Scientist: The target is ADP-ribosyl cyclase/cyclic ADP-ribose hydrolase from Clupeocephala.

Target sequence: MQHVFERQRRNEMLFWSKTKEIVHAFTEKRSCYVTLEDTLLGFLLDGLTWCGKNESQEIFTTECSSWSDCVNNPVRSFWIQASAAFAASACGDVSVMLNGAIDMPFNPTSIFASVEVKNFNSSIMKSLTVLLVTKEGDVKTCESDASLKDLQNQLDPKLKYQCKIVPQSTIQTCISQPQIACDDCW

Starting minibinder: MTEEDKEKGKIIFSRLADPNSTAEELREAIELAQELIEKFKAEGNPEYEMDIKLLRIVIKLLREELAAK

Backbone model:
């Protein structure tokens, strides 16, 4: 009873890569997980890049150059440092939603791979659970994907590693049925 | 989180993001961010702990931009 009740009331940190839409649909409705984008500044700045357009009073826009075009961009510096700080604060049982419909769910160029994984602190973090989000017809498994093996190999061996295949429809059901405990969503 | 807090966050980040921000505007953004940090500390809500860390990152970056002026 108390163990289940505590899991339903915890705000666990949730990472993601290439799953933004379904992740934030989930966290908008369920408070058991929190992403960086669910913080005040993360929420305000999510989906926008700002590069200081001449003649614009708009503080956030989608019309900026990519980060690769603007190496010393302070907005890019903010997101890199914010992602690192979020990852370094991760403690206990941590989850990440990765995209099971793409060739490399754990892509080495992603912020998750290049920044966040490198900042996990194994003295306070106990486990990482990969939620491999799949759609109908996907055949990828937790055991068959080379990029997920690479992820596992980068983690401190003391961390408990799990991978679960999670159909997108299962996530949608958990969004619509609040009586399901978050740990039972997958 | 109040709508006023959200507006302050937008103002602070707009100064960081705008390459045309003046030294005075950058100093004002730093002060506003510090005020927001102190407000969140006084409220004691653990949900704002990450926001305090993010505001400190913003202050650091604002100071770097100010020093480049």
């Amino acid at each position: 009873m108390q163990h289940v009740f505590e899991r339903q009331r915890r705000n666990e940190m949730l990472f993601w890569s290439k799953t933004k839409e379904i992740v934030h649909a989930f966290t908008e409705k369920r408070s058991c997980y929190v992403t960086l984008e669910d913080t005040l500044l993360g929420f305000l700045l999510d989906g926008l890049t700002w590069c200081g357009k001449n003649e614009s009073q708009e503080i956030f826009t989608t019309e900026c150059s990519s980060w690769s075009d603007c190496v010393n961009n302070p907005v890019r510096s903010f997101w890199i440092q914010a992602s690192a700080a979020f990852a370094a604060s991760a403690c206990g049982d941590v989850s990440v939603m990765l995209n099971g419909a793409i060739d490399m769910p754990f892509n080495p160029t992603s912020i998750f791979a290049s920044v966040e994984v490198k900042n996990f602190n194994s003295s306070i973090m106990k486990s990482l659970t990969v939620l491999l989000v799949t759609k109908e017809g996907d055949v990828k498994t937790c055991e068959s994907d080379a990029s997920l093996k690479d992820l596992q190999n980068q983690l401190d061996p003391k961390l408990k590693y799990q991978c679960k295949i999670v159909p997108q429809s299962t996530i949608q059901t958990c969004i619509s049925q609040p009586q399901i405990a978050c740990d039972d969503c997958w | 989180m109040t709508e006023e807090d959200k507006e302050k966050g937008k103002i602070i980040f707009s100064r960081l993001a705008d390459p045309n921000s003046t030294a005075e505007e950058l100093r004002e953004a730093i002060e506003l961010a510090q005020e927001l940090i102190e407000k969140f500390k006084a409220e004691g809500n653990p949900e704002y702990e990450m926001d305090i860390k993010l505001l400190r990152i913003v202050i650091k970056l604002l100071r770097e931009e100010l020093a480049a002026k």

Colleague: Every structure and every effect on binding here is a computed prediction, not a measurement.

Scientist: The first mutant has valine in place of the binder's Leu54 and phenylalanine in place of Leu61, both in helix 3. Leu54 touches the target's Leu36, Leu41, Phe78 and Ala82, and Leu61 its Ser77 and Phe78. Is predicted binding stronger or weaker?

Colleague: Weaker, so the starting sequence remains the working design. Phe61 adds the target's Gln81, but Val54 loses its Leu36 and Ala82. Valine may be too short for that hydrophobic patch, though either swap could be responsible.

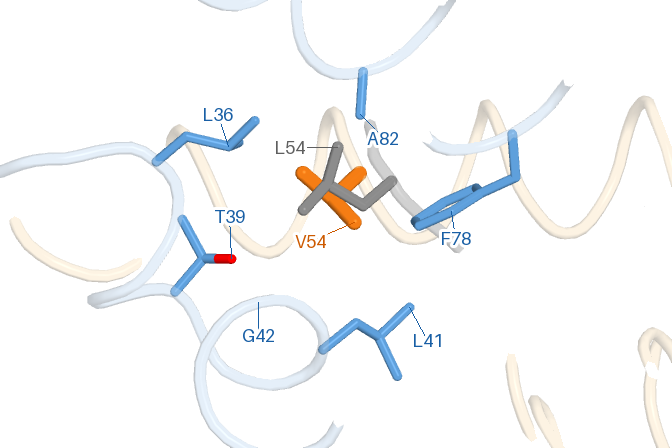
Valine in place of Leu54 near target Leu36, Leu41, Phe78 and Ala82, with the old side chain gray, the new one orange and target residues blue. In every panel, a dashed line is a polar contact in that particular model; some don't hold up in repeat predictions, and the text doesn't count them.

Scientist: The binder's Asp51, in helix 3, rests on target Thr39 and Leu40 and hydrogen-bonds to the backbone of Leu40 and Leu41. Does glutamate in its place favour binding or disfavour it?

Colleague: Favours it, by prediction, and this becomes the working design. The binder repositions, bringing its Glu51, Phe40 and Leu55 against target Phe43, while its Leu54 leaves target Leu36. Glutamate carries the same charge on a longer arm, which may encourage the new fit.

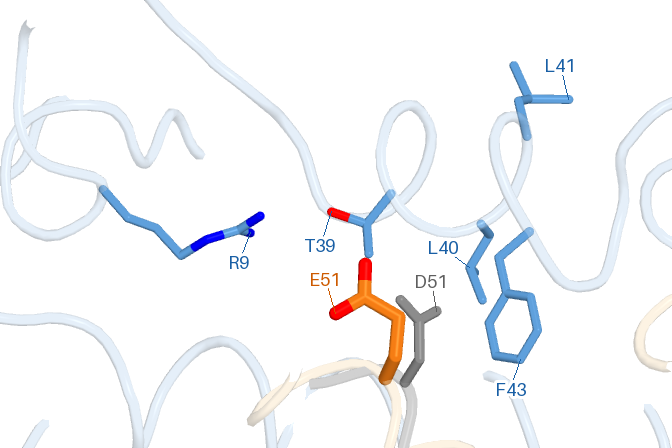
Glutamate in place of Asp51, with target Thr39, Leu40, Leu41 and Phe43.

Scientist: So Leu55, in helix 3, now meets target Phe43. With asparagine in place of Leu55, how well is the binder expected to bind?

Colleague: Probably less well than before, so leucine stays. Asn55 finds no lasting partner, and the binder moves off target Phe43 toward Leu40. A small polar amide is presumably a poor substitute for leucine against an aromatic ring.

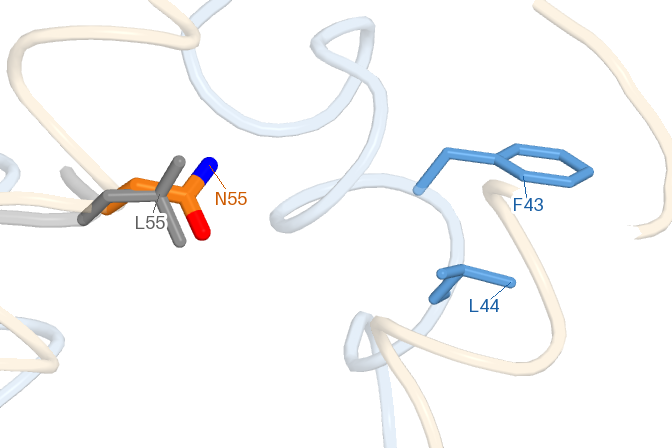
Asparagine in place of Leu55, with target Phe43 and Leu44.

Scientist: Take phenylalanine in place of Leu54, which currently contacts target Leu40, Phe78 and Ala82. Stronger or weaker?

Colleague: Neither; predicted binding is about equal, and Leu54 is kept. The ring holds those contacts and also reaches target Leu36 and Thr39. There seems to be room for a larger hydrophobic group, but no reward for it.

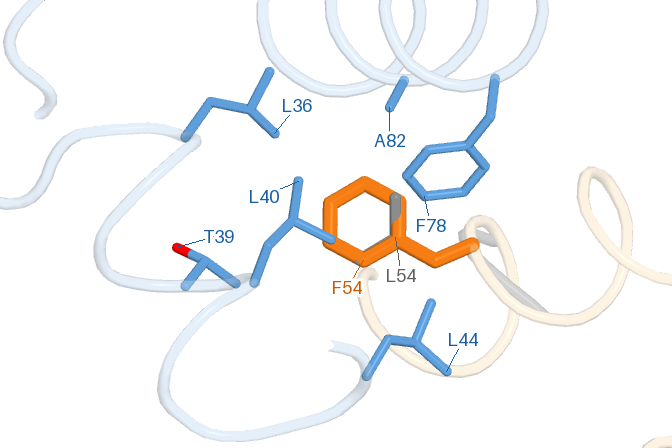
Phenylalanine in place of Leu54, with target Leu36, Thr39, Leu40, Phe78 and Ala82.

Scientist: In the binder's helix 1, Lys6 only grazes target Gly42, Phe43 and Asp46. Does tyrosine in its place favour binding or disfavour it?

Colleague: Disfavours it in the prediction, so lysine stays. Tyr6 lies against target Leu40, Phe43 and Leu44, and the binder resettles, its Met1, Phe40 and Glu51 all leaving Phe43. The ring may compete with them for that patch, though new contacts elsewhere blur the picture.

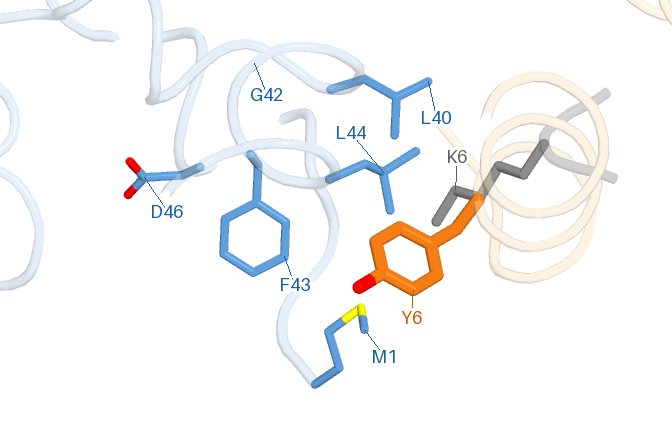
Tyrosine in place of Lys6, with target Leu40, Phe43, Leu44 and Asp46.

Scientist: The binder's Met50, in helix 3, leans on target Phe86. With alanine in its place, how well does it bind?

Colleague: Far less well, the prediction says, and methionine is retained. Ala50 loses Phe86 and merely brushes target Thr39. Methionine's long, flexible, nonpolar side chain probably spans a gap that a methyl group cannot.

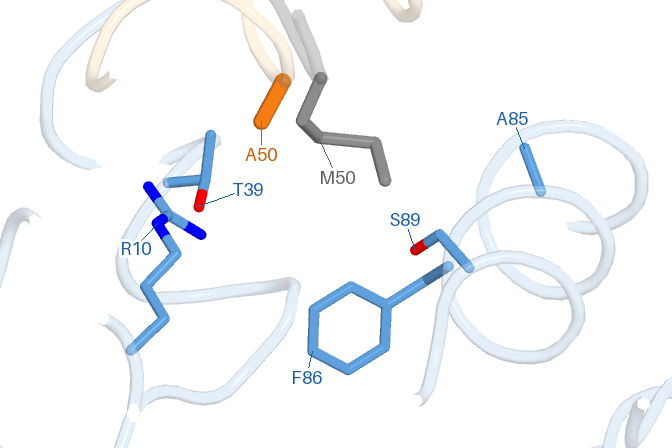
Alanine in place of Met50, with target Thr39 and Phe86.

Scientist: Now phenylalanine in place of Lys6, which skims target Gly42, Phe43 and Asp46, together with isoleucine in place of Met50, the partner of target Phe86. Stronger or weaker?

Colleague: Weaker as modelled, so neither is kept. Ile50 still reaches Phe86 and adds target Thr39, while Phe6 meets target Leu40 and Phe43. The binder's Met1, Phe40 and Glu51 again leave Phe43. The resemblance to the tyrosine mutant casts suspicion on the ring, but doesn't clear isoleucine.

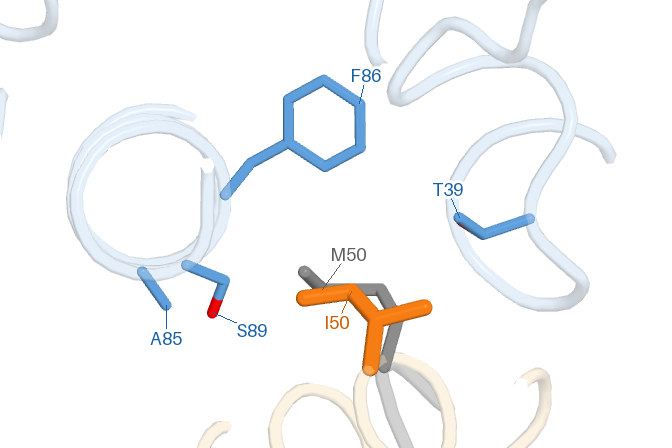
Isoleucine in place of Met50, with target Thr39 and Phe86.

Scientist: What about alanine in place of that lightly engaged Lys6, plus phenylalanine in place of Ile57, which sits in helix 3 against target Phe78 and Gln81? Is binding favoured or disfavoured?

Colleague: Heavily disfavoured, by prediction, and both are dropped. The binder can't be placed reliably on the target, so there are no new contacts to read. A ring at 57 might crowd the target's helix, but the swaps aren't separated.

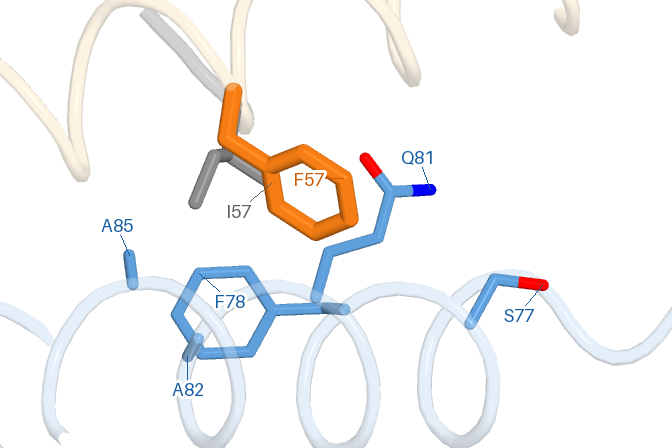
Phenylalanine in place of Ile57, laid onto the earlier design's pose beside target Phe78, Gln81 and Ala82.

Scientist: The binder's Phe13, in helix 1, nestles among target Leu44, Leu45, Val75 and Phe78. With methionine in its place, how well should it bind?

Colleague: Far better than before, as computed, making this the working design. Met13 trades target Val75 for Leu41 and keeps the others. The binder shifts: its Met1 meets target Leu40, its Lys10 target Leu44 and its Pro19 target Cys51. A flexible side chain may fit among these leucines better than a rigid ring. Contacts with target Phe43 are lost here too, so leaving that residue isn't harmful in itself.

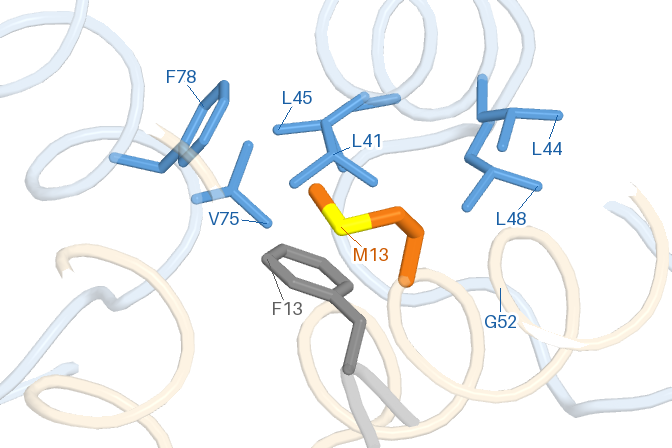
Methionine in place of Phe13, with target Leu41, Leu44, Leu45 and Phe78.

Scientist: Consider lysine in place of Glu47 and serine in place of Lys53, both in helix 3. Glu47 touches target Gln8, and Lys53 hydrogen-bonds to target Ser89. Stronger or weaker?

Colleague: Predicted to be much weaker, so neither carries forward. Neither new residue holds a contact, and the binder's Pro19 and Glu51 lose target Cys51 and Leu40, respectively. Lys47 may be repelled by the target's nearby Arg7, Arg9 and Arg10, though its effect isn't isolated.

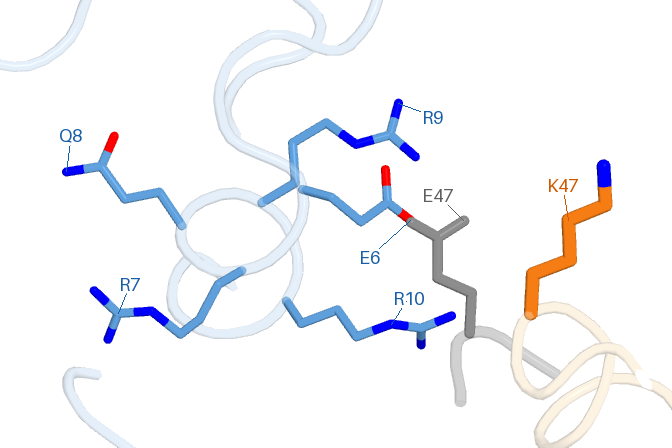
Lysine in place of Glu47, with target Arg7, Gln8, Arg9 and Arg10.

Scientist: The binder's loop residue Pro19 rests on target Cys51. Its Glu51 now touches target Thr39 and Leu40, hydrogen-bonding to the Leu40 backbone. Do phenylalanine in place of Pro19 and arginine in place of Glu51 favour binding or disfavour it?

Colleague: They sharply disfavour predicted binding, and the working design stands. Both positions lose their hold, although binder Asp18 picks up target Ile59. Arginine's side chain can't accept a backbone hydrogen bond as a carboxylate can, and removing proline may loosen the loop. Either could matter.

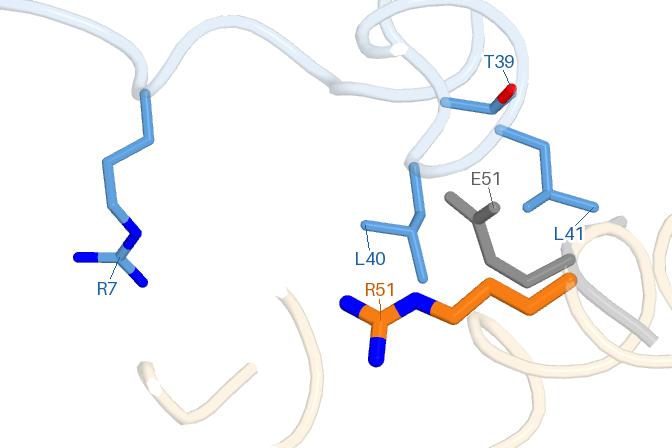
Arginine in place of Glu51, with target Arg7, Thr39 and Leu40.

Scientist: Suppose glutamine goes in place of that same Glu51, and arginine in place of Glu65, which meets target Pro74 from helix 3. How well does that bind?

Colleague: Much less well, as modelled, so both glutamates stay. The pose changes, with Gln51 against target Thr39 and Phe43 but lacking the backbone bond. Arg65 hardly reaches Pro74, and binder Pro19 leaves target Cys51. This fits a preference for a carboxylate at 51, without proving it.

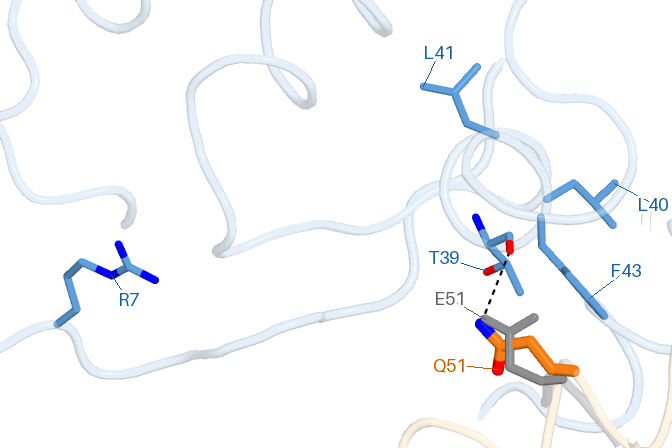
Glutamine in place of Glu51, with target Thr39, Leu40 and Phe43.

Scientist: Next is glutamate in place of Lys53, the hydrogen-bond partner of target Ser89, with leucine in place of Lys69, which has no stable contact at the binder's tail. Stronger or weaker?

Colleague: Stronger, by prediction, and both join the working design. Glu53 gives up the bond and just grazes target Ala85, Leu69 stays free of the target, and binder Val58 gains target Leu41. The Ser89 bond appears dispensable, but these contacts don't really explain the gain or say which swap supplies it.

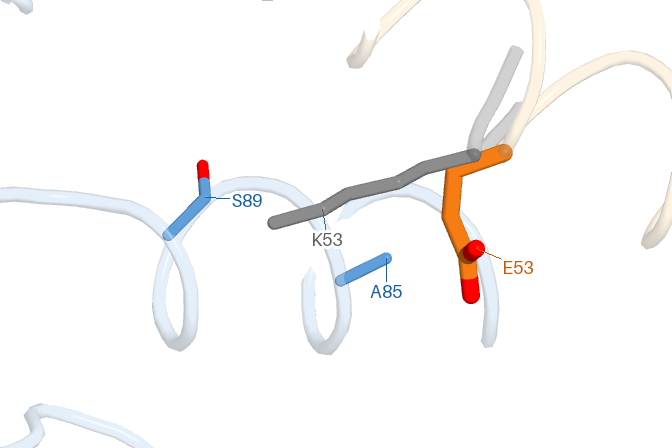
Glutamate in place of Lys53, with target Ala85 and Ser89.

Scientist: In this design, the binder's Glu47 has no regular partner. Does tyrosine in its place favour binding or disfavour it?

Colleague: Neither, it seems from the prediction, so glutamate stays. Tyr47 lies against target Arg9, while binder Val58 loses target Leu41. Aromatic rings pair well with arginine, but the gain and loss may cancel.

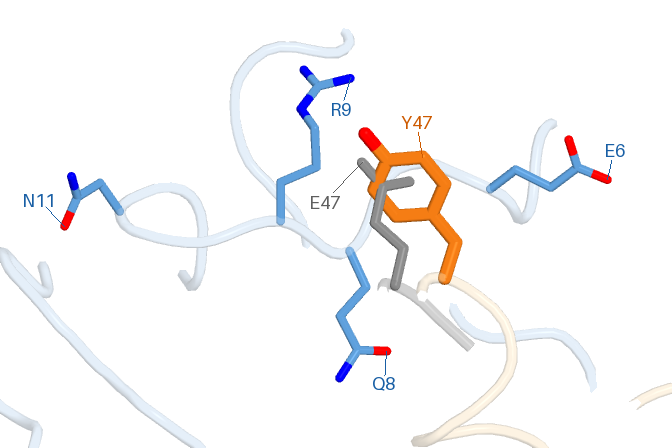
Tyrosine in place of Glu47, with target Gln8 and Arg9.

Scientist: Take alanine in place of Glu31, a helix 2 residue with no lasting target contact, and asparagine in place of Leu55, which now touches target Leu41. How well is this expected to bind?

Colleague: Probably about as well as before, and neither is adopted. Ala31 remains unengaged, and Asn55 keeps the Leu41 contact. Earlier, asparagine here lost its partner, target Phe43, so its cost probably depends on the pose.

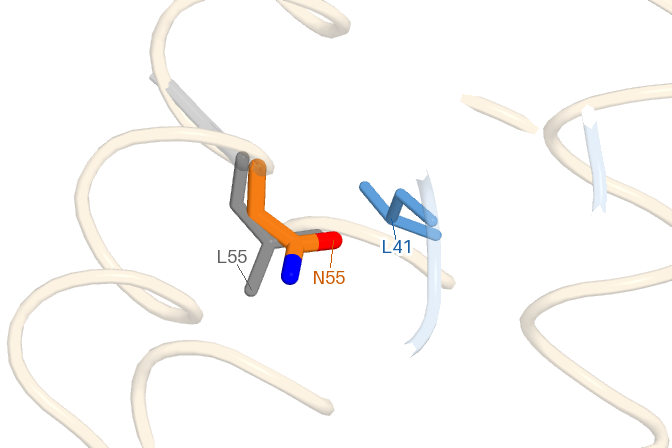
Asparagine in place of Leu55, with target Leu41.

Scientist: And leucine in place of Ala17, which touches target Leu48 from helix 1? Stronger or weaker?

Colleague: Much weaker, as computed, so alanine stays. Leu17 reaches target Trp50, Ile59, Phe60, Pro74 and Val75, with a backbone hydrogen bond to Trp50. But binder Met13 loses target Leu44 and Phe78, and binder Glu65 loses Pro74. The added bulk may prop the helix away from contacts that matter more.

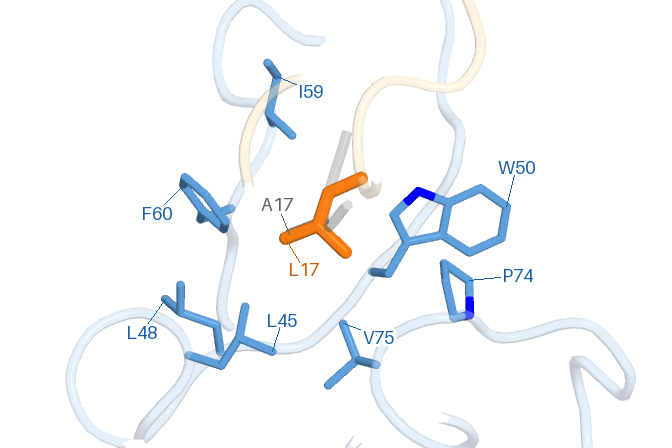
Leucine in place of Ala17, with target Leu48, Trp50, Ile59, Phe60, Pro74 and Val75.

Scientist: The binder's Ile57 now sits against target Gln81. Does leucine in its place favour binding or disfavour it?

Colleague: Disfavours it, according to the prediction, and isoleucine is kept. Leu57 touches target Phe78 and Ala82 as well as Gln81, and binder Glu53 settles onto target Ala85. The contacts don't explain the loss; perhaps isoleucine's branching near the backbone fits better.

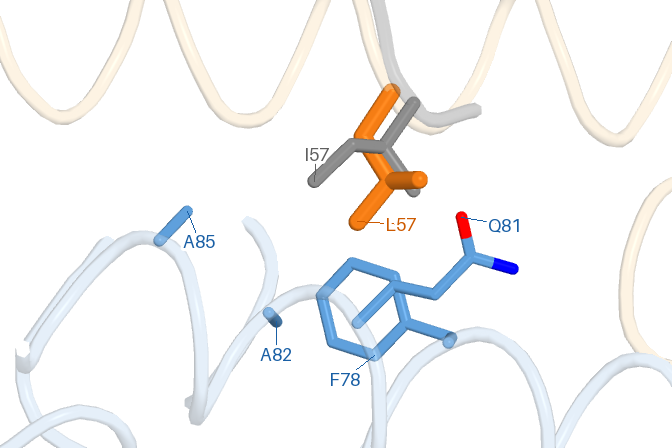
Leucine in place of Ile57, with target Phe78, Gln81, Ala82 and Ala85.

Scientist: Met1, at the binder's tip, lies on target Leu40. With glutamine in its place, how well is it expected to bind?

Colleague: Probably less well, so methionine stays. Gln1 scarcely meets Leu40. The two side chains are similar in length, which suggests that nonpolar character is what counts.

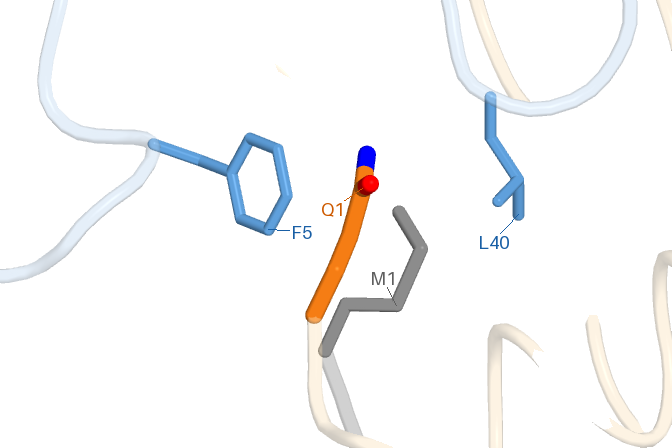
Glutamine in place of Met1, with target Phe5 and Leu40.

Scientist: Which design comes out best overall?

Colleague: The one carrying Met13, Glu51, Glu53 and Leu69. It has a confidently modelled interface and is predicted to bind far better than the start.

Final sequence: MTEEDKEKGKIIMSRLADPNSTAEELREAIELAQELIEKFKAEGNPEYEMEIELLRIVIKLLREELAAL

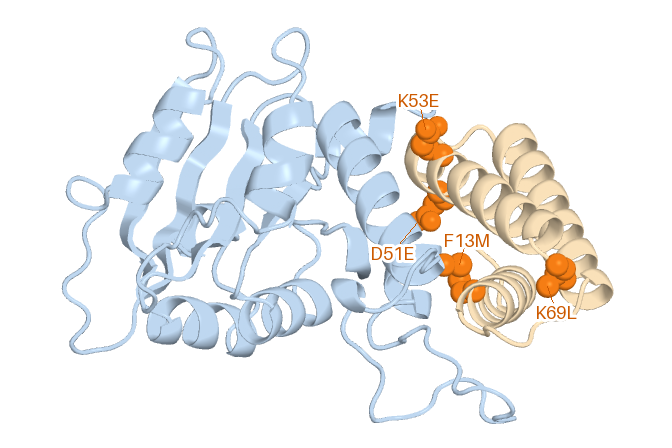
The final complex, with the target pale blue, the binder pale orange and side chains that differ from the start as orange spheres.

Scientist: So what does this target want from a binder?

Colleague: The predictions favour a mostly hydrophobic face on helices 1 and 3, covering the target's Leu40, Leu41, Leu44, Leu45 and Phe78. On the binder, they favour flexible methionine at 13, small alanine at 17, isoleucine at 57, and long nonpolar side chains at 1 and 50 to reach target Leu40 and Phe86. Position 54 takes leucine or phenylalanine, and the binder's Val58 and Leu61 help cover target Phe78. Glutamate is preferred at 51, where it hydrogen-bonds to the target's Leu40 backbone. The binder's Glu53 and Leu69 are supported only as a pair.

The predictions argue against leucine at 17 or 57, alanine at 50, glutamine at 1 and tyrosine at 6. Less certainly, since the evidence comes from paired swaps, they discourage a positive charge at 47, losing the carboxylate at 51, valine at 54 and a ring at 57. Extra contacts alone don't make a better design here: a swap can touch more of the target and still weaken predicted binding.